Interviewer: The surface this antibody Fv covers on its target, the phosphocarrier protein HPr from Streptomyces, is a helical face bordered by loops, rich in arginines and acidic side chains.

The target sequence is: MTDAPRAPLNTYYTEEQDIPTVERRLVVTEKAGLHARPAALFAQTAARYEGEVTVARSPEPADRPGAGREVSARSVLSLMTLNIRCGDEIVIRARGADGAEVVDALAAIAAPPPA

The starting design is: VH: QVQLVQSGAEVKKPGSSVKVSCKASGGIFSGSGISWVRQAPGQGLEWMGWIIPIGGLTNYAQKFQGRVIITADESSNTAYMELNSLKSEDTAVYYCAKEREEEIGDGQKLTTRALDIWGQGTMVTVSS VL: DIVLTQTPLSLPVSLGDQASISCRSSQSLLGSGGNNRLHWYLQKPGQSPKLLIYKASNRHSGVPDRFSGSGSGTDFTLKISRVEAEDLGVYFCSQGSGFYPLTFGAGTKLELK

Computed backbone of the complex, before any changes:
């Protein structure tokens, strides 16, 4: 969402600085979860964002293995390894100040507005 | 090689609607976004909106919000742009264009907003 | 919306001249992945636009190497090292990131003196 104050290193060199991360935590309401067509749309939507964009399924104690692992939102195969189902909580993160739109678009796929 | 073939020219009266089709041939939609761009006579290019054909996710330029509807039919490899409440200012050539995709490693793709394949254009004339 | 300002709007040339067209953006087009989201098109009379250069400096397939693009951030240039008759027409720059509106410059007409 927001960064801590940046160090004053941004004078005249090209070294990477702290880059803000936009984060959205939500419960998946898409009935198919993030499988099949919703997964394909998710990845194709993420492909429109040049910066790093990732998704993780939130862990719970004694939950299914693989929870908490963060994968690229642009990879259908990686996304499917999270086995995200309707009702699961996920965290979407996009690195870069312009990440809000991709995060909003991806959230709408995982939790579409009521029909 | 994929080609985008658009429907033919149309003459419309003010207040009516037009629906232009854009069919991919010589291949299938790769899942890349399709944009609609128009050009009034003697004028520059004006982006109207885009669609991701799988799932039908769209985005419209603010100027056209509420008047434009962009849809796609995956089974026919066809995208459509409908513009309602036509005015004489809507007289233009309407283009569909495909967004360029590139591989970025690890089986991932990035869609750049460079429009690498364009339809031939559809002239829409709005006059009383 | 990001505004792209092209200069000049009209560029009279003789065949064989070098030509240079500028596109200036109201905001930086350098993306999080290190790519400049600036593209160039040529529209010849009576034709659809055609992609020439993508991501500031990459020639699209089939584009002759006399075309080159350069620049970063807000200032971009398209150069033609030796103008040929087939290069005449209107040149547009465009920008587009992910989900934001795509915008075009007003165009530069490359025409014979």
């Amino acid at each position: 969402m927001t960064d801590a104050p940046r160090a004053p290193l941004n004078t005249y060199y090209t070294e990477e600085q702290d880059i803000p991360t936009v984060e959205r935590r939500l419960v998946v309401t898409e009935k198919a979860g993030l499988h099949a067509r919703p997964a394909a749309l998710f990845a194709q939507t993420a492909a429109r964002y040049e910066g790093e964009v990732t998704v993780a399924r939130s862990p719970e104690p004694a939950d299914r293995p693989g929870a908490g692992r963060e994968v690229s939102a642009r990879s259908v195969l990686s996304l499917m390894t999270l086995n995200i189902r309707c009702g699961d909580e996920i965290v979407i993160r996009a690195r870069g100040a312009d990440g809000a739109e991709v995060v909003d678009a991806l959230a709408a796929i995982a939790a579409p507005p009521p029909a | 090689q994929v080609q985008l073939v658009q429907s033919g020219a149309e003459v419309k009266k003010p207040g009516s609607s037009v629906k232009v089709s854009c069919k991919a041939s010589g291949g299938i939609f790769s899942g890349s976004g399709i944009s609609w761009v128009r050009q009034a006579p003697g004028q520059g290019l004006e982006w109207m909106g885009w669609i991701i054909p799988i799932g039908g996710l769209t985005n419209y330029a603010q100027k056209f919000q509420g008047r434009v509807i962009i849809t796609a039919d995956e089974s026919s490899n066809t995208a459509y742009m409908e513009l309602n409440s036509l005015k004489s200012e809507d007289t233009a050539v309407y283009y569909c264009a495909k967004e360029r995709e590139e591989e970025i490693g690890d089986g991932q793709k990035l869609t750049t907003r460079a429009l690498d394949i364009w339809g031939q254009g559809t002239m829409v004339t709005v006059s009383s | 919306d990001i505004v792209l300002t092209q200069t000049p709007l009209s560029l009279p040339v003789s065949l064989g001249d070098q030509a240079s067209i500028s596109c200036r953006s109201s905001q930086s087009l350098l993306g999080s992945g290190g790519n400049n989201r600036l593209h160039w098109y040529l529209q010849k009379p009576g034709q659809s636009p055609k992609l020439l250069i993508y991501k500031a400096s990459n020639r699209h397939s089939g584009v002759p190497d006399r075309f080159s693009g350069s620049g970063s951030g807000t200032d971009f240039t398209l150069k033609i090292s030796r103008v040929e008759a087939e290069d005449l027409g209107v040149y547009f720059c465009s920008q587009g990131s992910g989900f934001y509106p795509l915008t075009f410059g007003a165009g530069t007409k490359l025409e014979l003196k």

How should we read the results?

Designer: Every structure and binding effect here is a computed prediction, with no experimental measurement behind it. Numbering runs sequentially along each chain, with no antibody scheme. Binder residues are marked heavy-chain or light-chain, and unmarked ones belong to the target.

Interviewer: The first step pairs heavy-chain I52L, in CDR-H2, with heavy-chain R113Y, in CDR-H3. The isoleucine rests against the target's R48, and the arginine sits near that same positive charge. Does the pair tend to improve or spoil binding?

Designer: It tends to improve predicted binding, so both swaps carry forward. The leucine reaches Q44 as well as R48, while the tyrosine lies against R48 and hydrogen-bonds to its side chain and backbone. Heavy-chain I54 also gains contact with A40. Relieving charge repulsion plausibly helps, though this step cannot divide the credit.

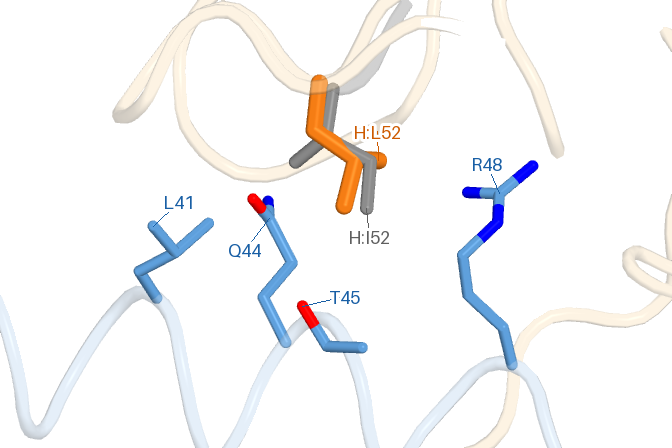
Heavy-chain I52L near target Q44 and R48, with the old side chain gray, the new one orange and target residues blue. The close-ups each come from a single predicted structure, whose polar contacts are dashed; some don't hold up in repeat predictions, and the text doesn't count them.

Interviewer: Heavy-chain G55, in CDR-H2, only grazes R37 and L41. Does G55F reduce binding relative to the best design so far?

Designer: Yes, the prediction is a large reduction, and the binder can no longer be placed reliably. The ring may not fit, or the loop may need glycine's backbone freedom.

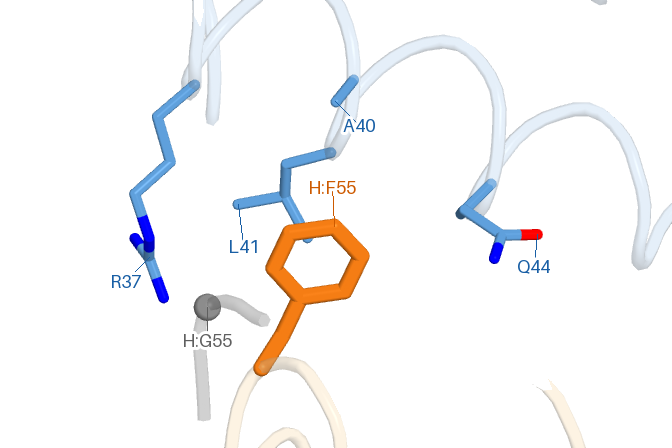
Heavy-chain G55F with target R37, A40, L41 and Q44.

Interviewer: Heavy-chain L52 lies against Q44 and R48. Does L52Y weaken binding?

Designer: Yes, it is expected to weaken it greatly. No trustworthy binding arrangement emerges. A site that accommodates isoleucine and leucine may be too tight for tyrosine.

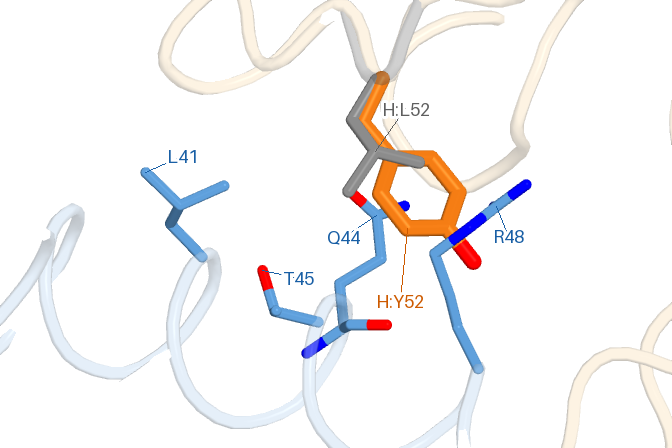
Heavy-chain L52Y, laid onto the earlier design's pose, with target L41, Q44, T45 and R48.

Interviewer: Heavy-chain W50, in CDR-H2, leans on R48, and light-chain S32, in CDR-L1, brushes E50 and G51. Does heavy-chain W50E with light-chain S32L compromise recognition?

Designer: Yes, predicted recognition is badly compromised, and the docking becomes uncertain. Glutamate could in principle pair with arginine, but it gives up tryptophan's broad aromatic face. The leucine, next to an acidic loop, could also be responsible.

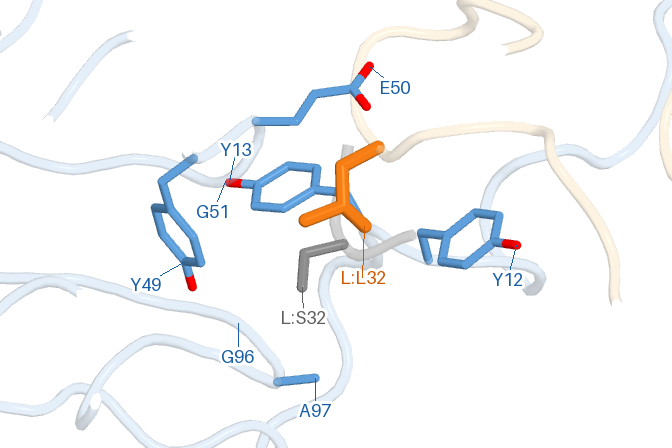
Light-chain S32L with target residues including Y49, E50 and G51.

Interviewer: Heavy-chain L110, in CDR-H3, contacts E50, and light-chain F99, in CDR-L3, contacts D98, E101 and V102. Does heavy-chain L110A with light-chain F99L tend to help or hurt?

Designer: The pair is predicted to hurt severely, leaving no dependable model of the complex. Both swaps shrink a hydrophobic side chain, so lost packing is plausible, but neither can be blamed individually.

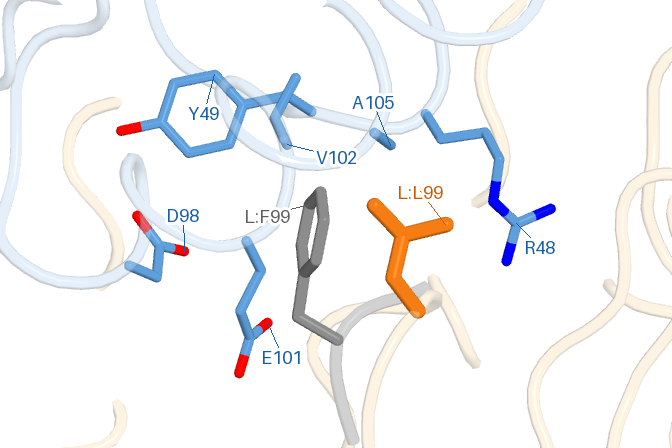
Light-chain F99L with target residues including D98, E101 and V102.

Interviewer: Heavy-chain I104, in CDR-H3, skims R74, and light-chain G34, in CDR-L1, skims E50. Does heavy-chain I104D with light-chain G34D reduce binding?

Designer: Yes, computed binding falls sharply. Neither aspartate finds a lasting partner, the binder shifts, and heavy-chain Q108 loses its packing with S72 and its hydrogen bond to R74. Acid placed near E50 may be repelled, though the two swaps aren't separated.

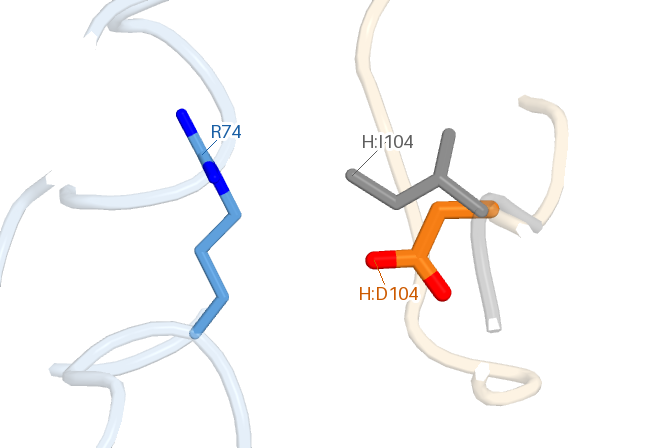
Heavy-chain I104D with target R74.

Interviewer: Heavy-chain Y113 rests on R48 and hydrogen-bonds to it. Does Y113W weaken binding?

Designer: No, predicted binding looks unaffected, and the tyrosine stays. Tryptophan keeps the packing against R48 without the hydrogen bonds, which suggests that an aromatic face supplies much of what this position needs.

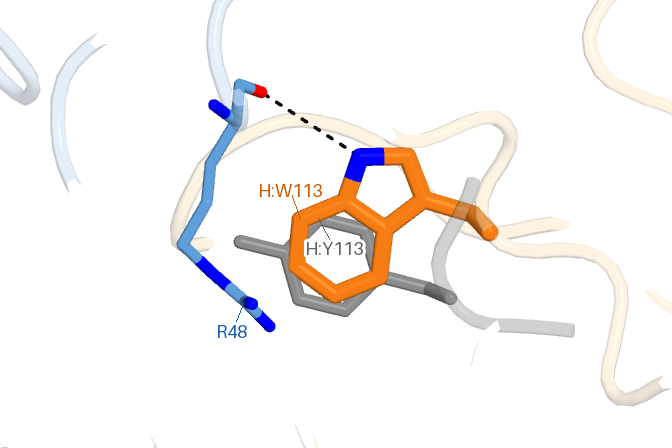
Heavy-chain Y113W with target R48.

Interviewer: Heavy-chain L52 touches Q44 and R48, and heavy-chain L110 touches E50. Does reverting with L52I while adding L110Y compromise recognition?

Designer: Yes, modelled recognition is compromised. The isoleucine keeps both partners, but the tyrosine leaves E50 and only grazes A47. Hydrogen bonds from heavy-chain I54 to R37 and heavy-chain Q108 to R74 also disappear. The tyrosine looks the likelier cause, though the reversion may contribute.

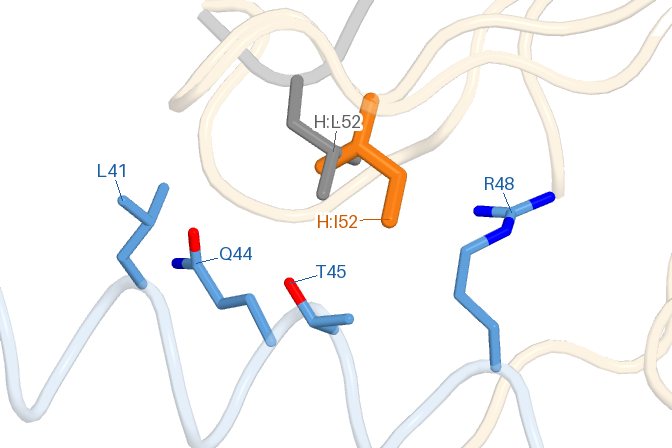
Heavy-chain L52I with target L41, Q44, T45 and R48.

Interviewer: Light-chain G33, in CDR-L1, has only a glancing contact with E50. Does G33N tend to improve or spoil binding?

Designer: It tends to improve it in the predictions, and it joins the best design so far. The asparagine still hardly meets E50. Elsewhere, heavy-chain I54 gains contact with Q44 and heavy-chain Q108 loses its hydrogen bond to R74. These contacts don't explain the gain.

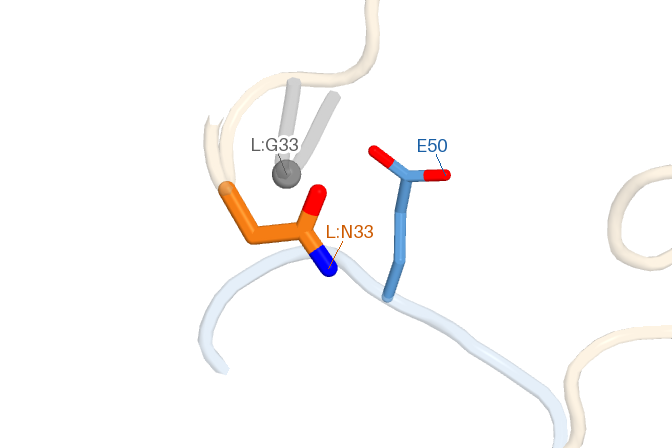
Light-chain G33N with target E50.

Interviewer: Light-chain F99 now rests against E101. Does F99L, this time alone, reduce binding?

Designer: No, it increases predicted binding, and it carries forward. Leucine settles against A97, D98 and E101, perhaps fitting this patch better than a flat ring. Heavy-chain S30 gains a backbone hydrogen bond to Q44, and heavy-chain Y113 bonds to R48. This casts suspicion on heavy-chain L110A in the earlier pair, although light-chain N33 was absent then.

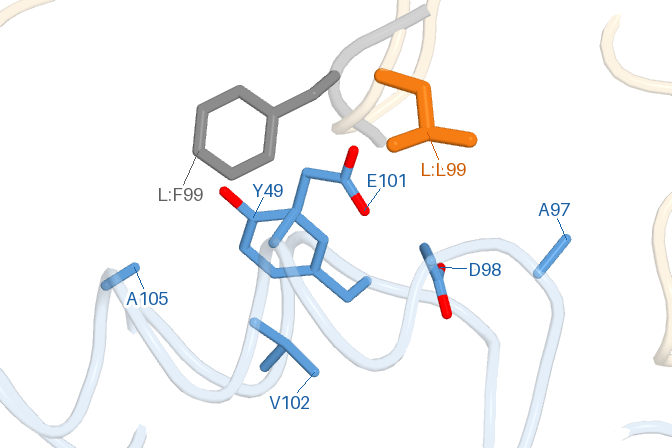
Light-chain F99L with target residues including A97, D98 and E101.

Interviewer: Heavy-chain S30, in CDR-H1, makes that bond to Q44. Does S30G weaken binding?

Designer: No, computed binding is about the same, and the serine stays. Glycine makes the same backbone bond, so the side chain seems dispensable.

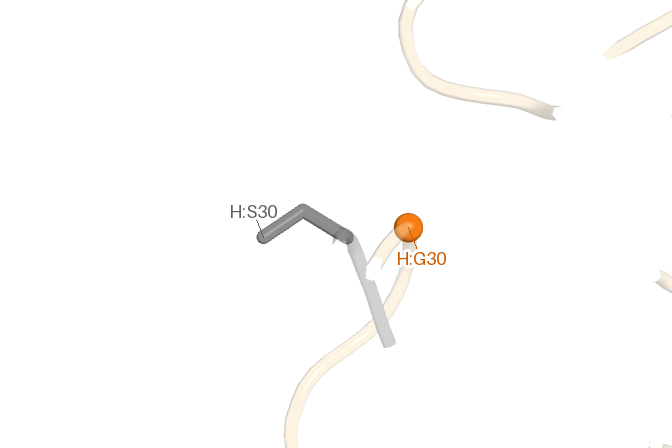
Close-up of heavy-chain S30G, with no target residue near enough to be drawn.

Interviewer: Heavy-chain T111, in CDR-H3, touches R48 and hydrogen-bonds to the backbone of A47 through both its own backbone and its side chain. Light-chain G98, in CDR-L3, brushes R48 and Y49. Does heavy-chain T111P with light-chain G98T compromise recognition?

Designer: Yes, severely, according to the prediction, which finds no convincing placement. Proline lacks an amide hydrogen and restricts the backbone, so it could disrupt the pairing with A47. Threonine might equally crowd the space glycine leaves open.

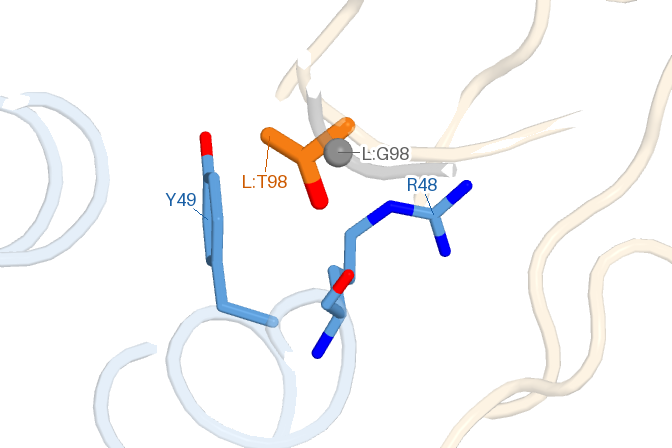
Light-chain G98T, laid onto the earlier design's pose, with target R48 and Y49.

Interviewer: Light-chain G31, in CDR-L1, makes slight contact with E50. Does G31E tend to help or hurt?

Designer: It tends to hurt predicted binding. The new glutamate presses against E50, and light-chain S32 gains a hydrogen bond there. But E50 loses its salt bridge with light-chain R37 and its contact with heavy-chain L110. The neighboring negative charge probably unsettles those partnerships.

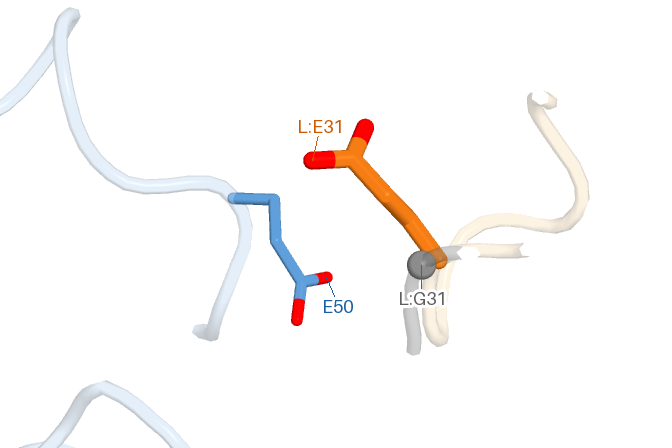
Light-chain G31E with target E50.

Interviewer: Heavy-chain I54, in CDR-H2, covers A40 and L41 and bonds through its backbone to target R37. Light-chain L99 contacts A97, D98 and E101. Does heavy-chain I54E with light-chain L99T reduce binding?

Designer: Yes, it is expected to. The glutamate keeps the backbone bond and hydrogen-bonds to Q44, but abandons A40 and L41. The threonine retains only D98. Both swaps give up hydrophobic coverage, so either or both could account for the decline.

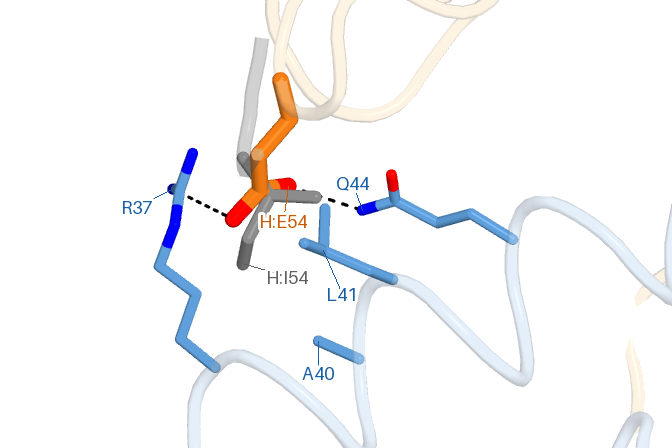
Heavy-chain I54E with target R37, A40, L41 and Q44.

Interviewer: Heavy-chain T111 has those bonds to A47 and its contact with R48. Does T111I weaken binding?

Designer: No, modelled binding looks unaffected, and the threonine stays. Isoleucine preserves the backbone pairing and lies against A47 and R48. The added packing may offset the missing hydroxyl bond and the bonds lost at heavy-chain S30 and Y113.

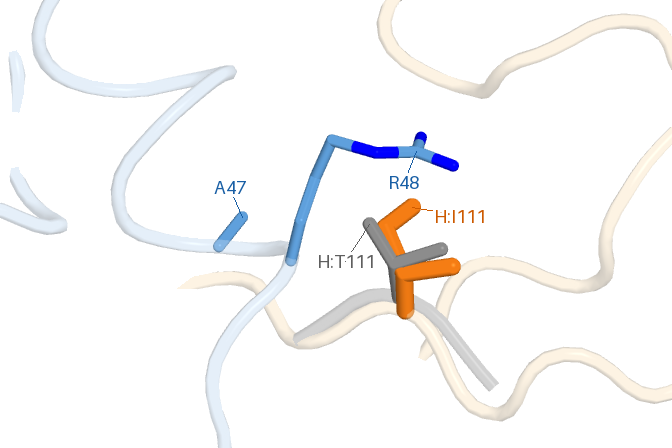
Heavy-chain T111I with target A47 and R48.

Interviewer: Back to heavy-chain Y113, which lies against R48 and bonds to it. Does Y113G compromise recognition?

Designer: Yes, predicted recognition suffers greatly. Glycine holds no steady contact, heavy-chain T111 loses its side-chain bond to A47, and light-chain L99 trades D98 and E101 for Y49. The ring apparently supports neighboring contacts as well as its own.

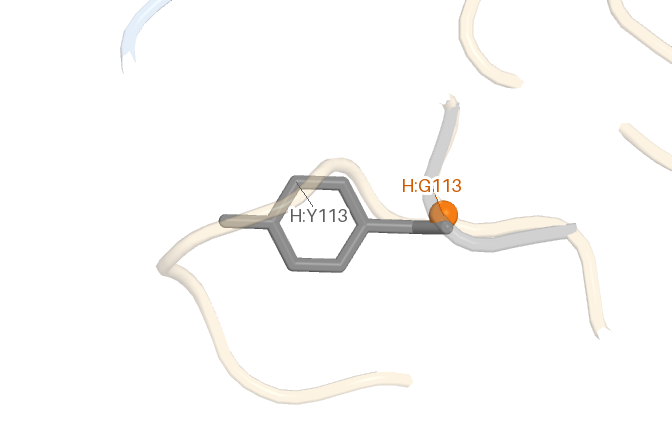
Heavy-chain Y113G, with the old binder laid onto the new pose and no target residue near enough to be drawn.

Interviewer: From that same tyrosine against R48, does restoring the original arginine with heavy-chain Y113R tend to improve or spoil binding?

Designer: It tends to spoil predicted binding by a wide margin. Arginine still touches R48, but loses the hydrogen bonds and brings like charges together. With tryptophan tolerated and glycine poor, the position seems to need an uncharged aromatic side chain. This also suggests that the tyrosine contributed to the first step's gain.

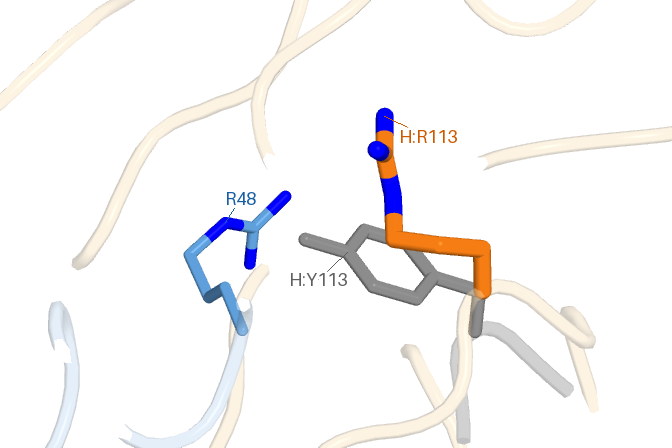
Heavy-chain Y113R with target R48.

Interviewer: Which design comes out best overall?

Designer: The one carrying heavy-chain I52L and R113Y with light-chain G33N and F99L. Its predicted binding is far better than the starting design's, and its interface is modelled with confidence.

Its sequence is: VH: QVQLVQSGAEVKKPGSSVKVSCKASGGIFSGSGISWVRQAPGQGLEWMGWILPIGGLTNYAQKFQGRVIITADESSNTAYMELNSLKSEDTAVYYCAKEREEEIGDGQKLTTYALDIWGQGTMVTVSS VL: DIVLTQTPLSLPVSLGDQASISCRSSQSLLGSNGNNRLHWYLQKPGQSPKLLIYKASNRHSGVPDRFSGSGSGTDFTLKISRVEAEDLGVYFCSQGSGLYPLTFGAGTKLELK

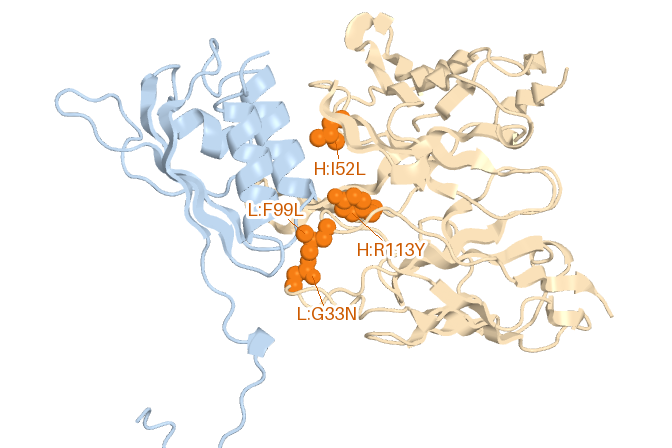
The whole final complex, with the target pale blue, the binder pale orange and side chains that differ from the start as orange spheres.

Interviewer: What does this target want from a binder?

Designer: The predictions favor enclosing R48, with an aromatic at heavy-chain 113, packing from heavy-chain W50 and L52, and a salt bridge from heavy-chain E99. Beside it, heavy-chain 111 pairs with the backbone of A47 and accepts threonine or isoleucine.

Farther out, the favored design sets heavy-chain I54 over A40 and L41, and light-chain L99 against A97, D98 and E101. Heavy-chain L110 and light-chain R37 hold E50, heavy-chain E74 pairs with target R37, and heavy-chain Q108 meets S72 and R74. Asparagine is preferred to glycine at light-chain 33, for unclear reasons.

The predictions argue against arginine or glycine at heavy-chain 113, bulky rings at heavy-chain 52 or 55, and added acid beside E50. Less certainly, because those swaps came in pairs, they discourage proline at heavy-chain 111 and giving up the hydrophobic side chains at heavy-chain 50, 54 and 110.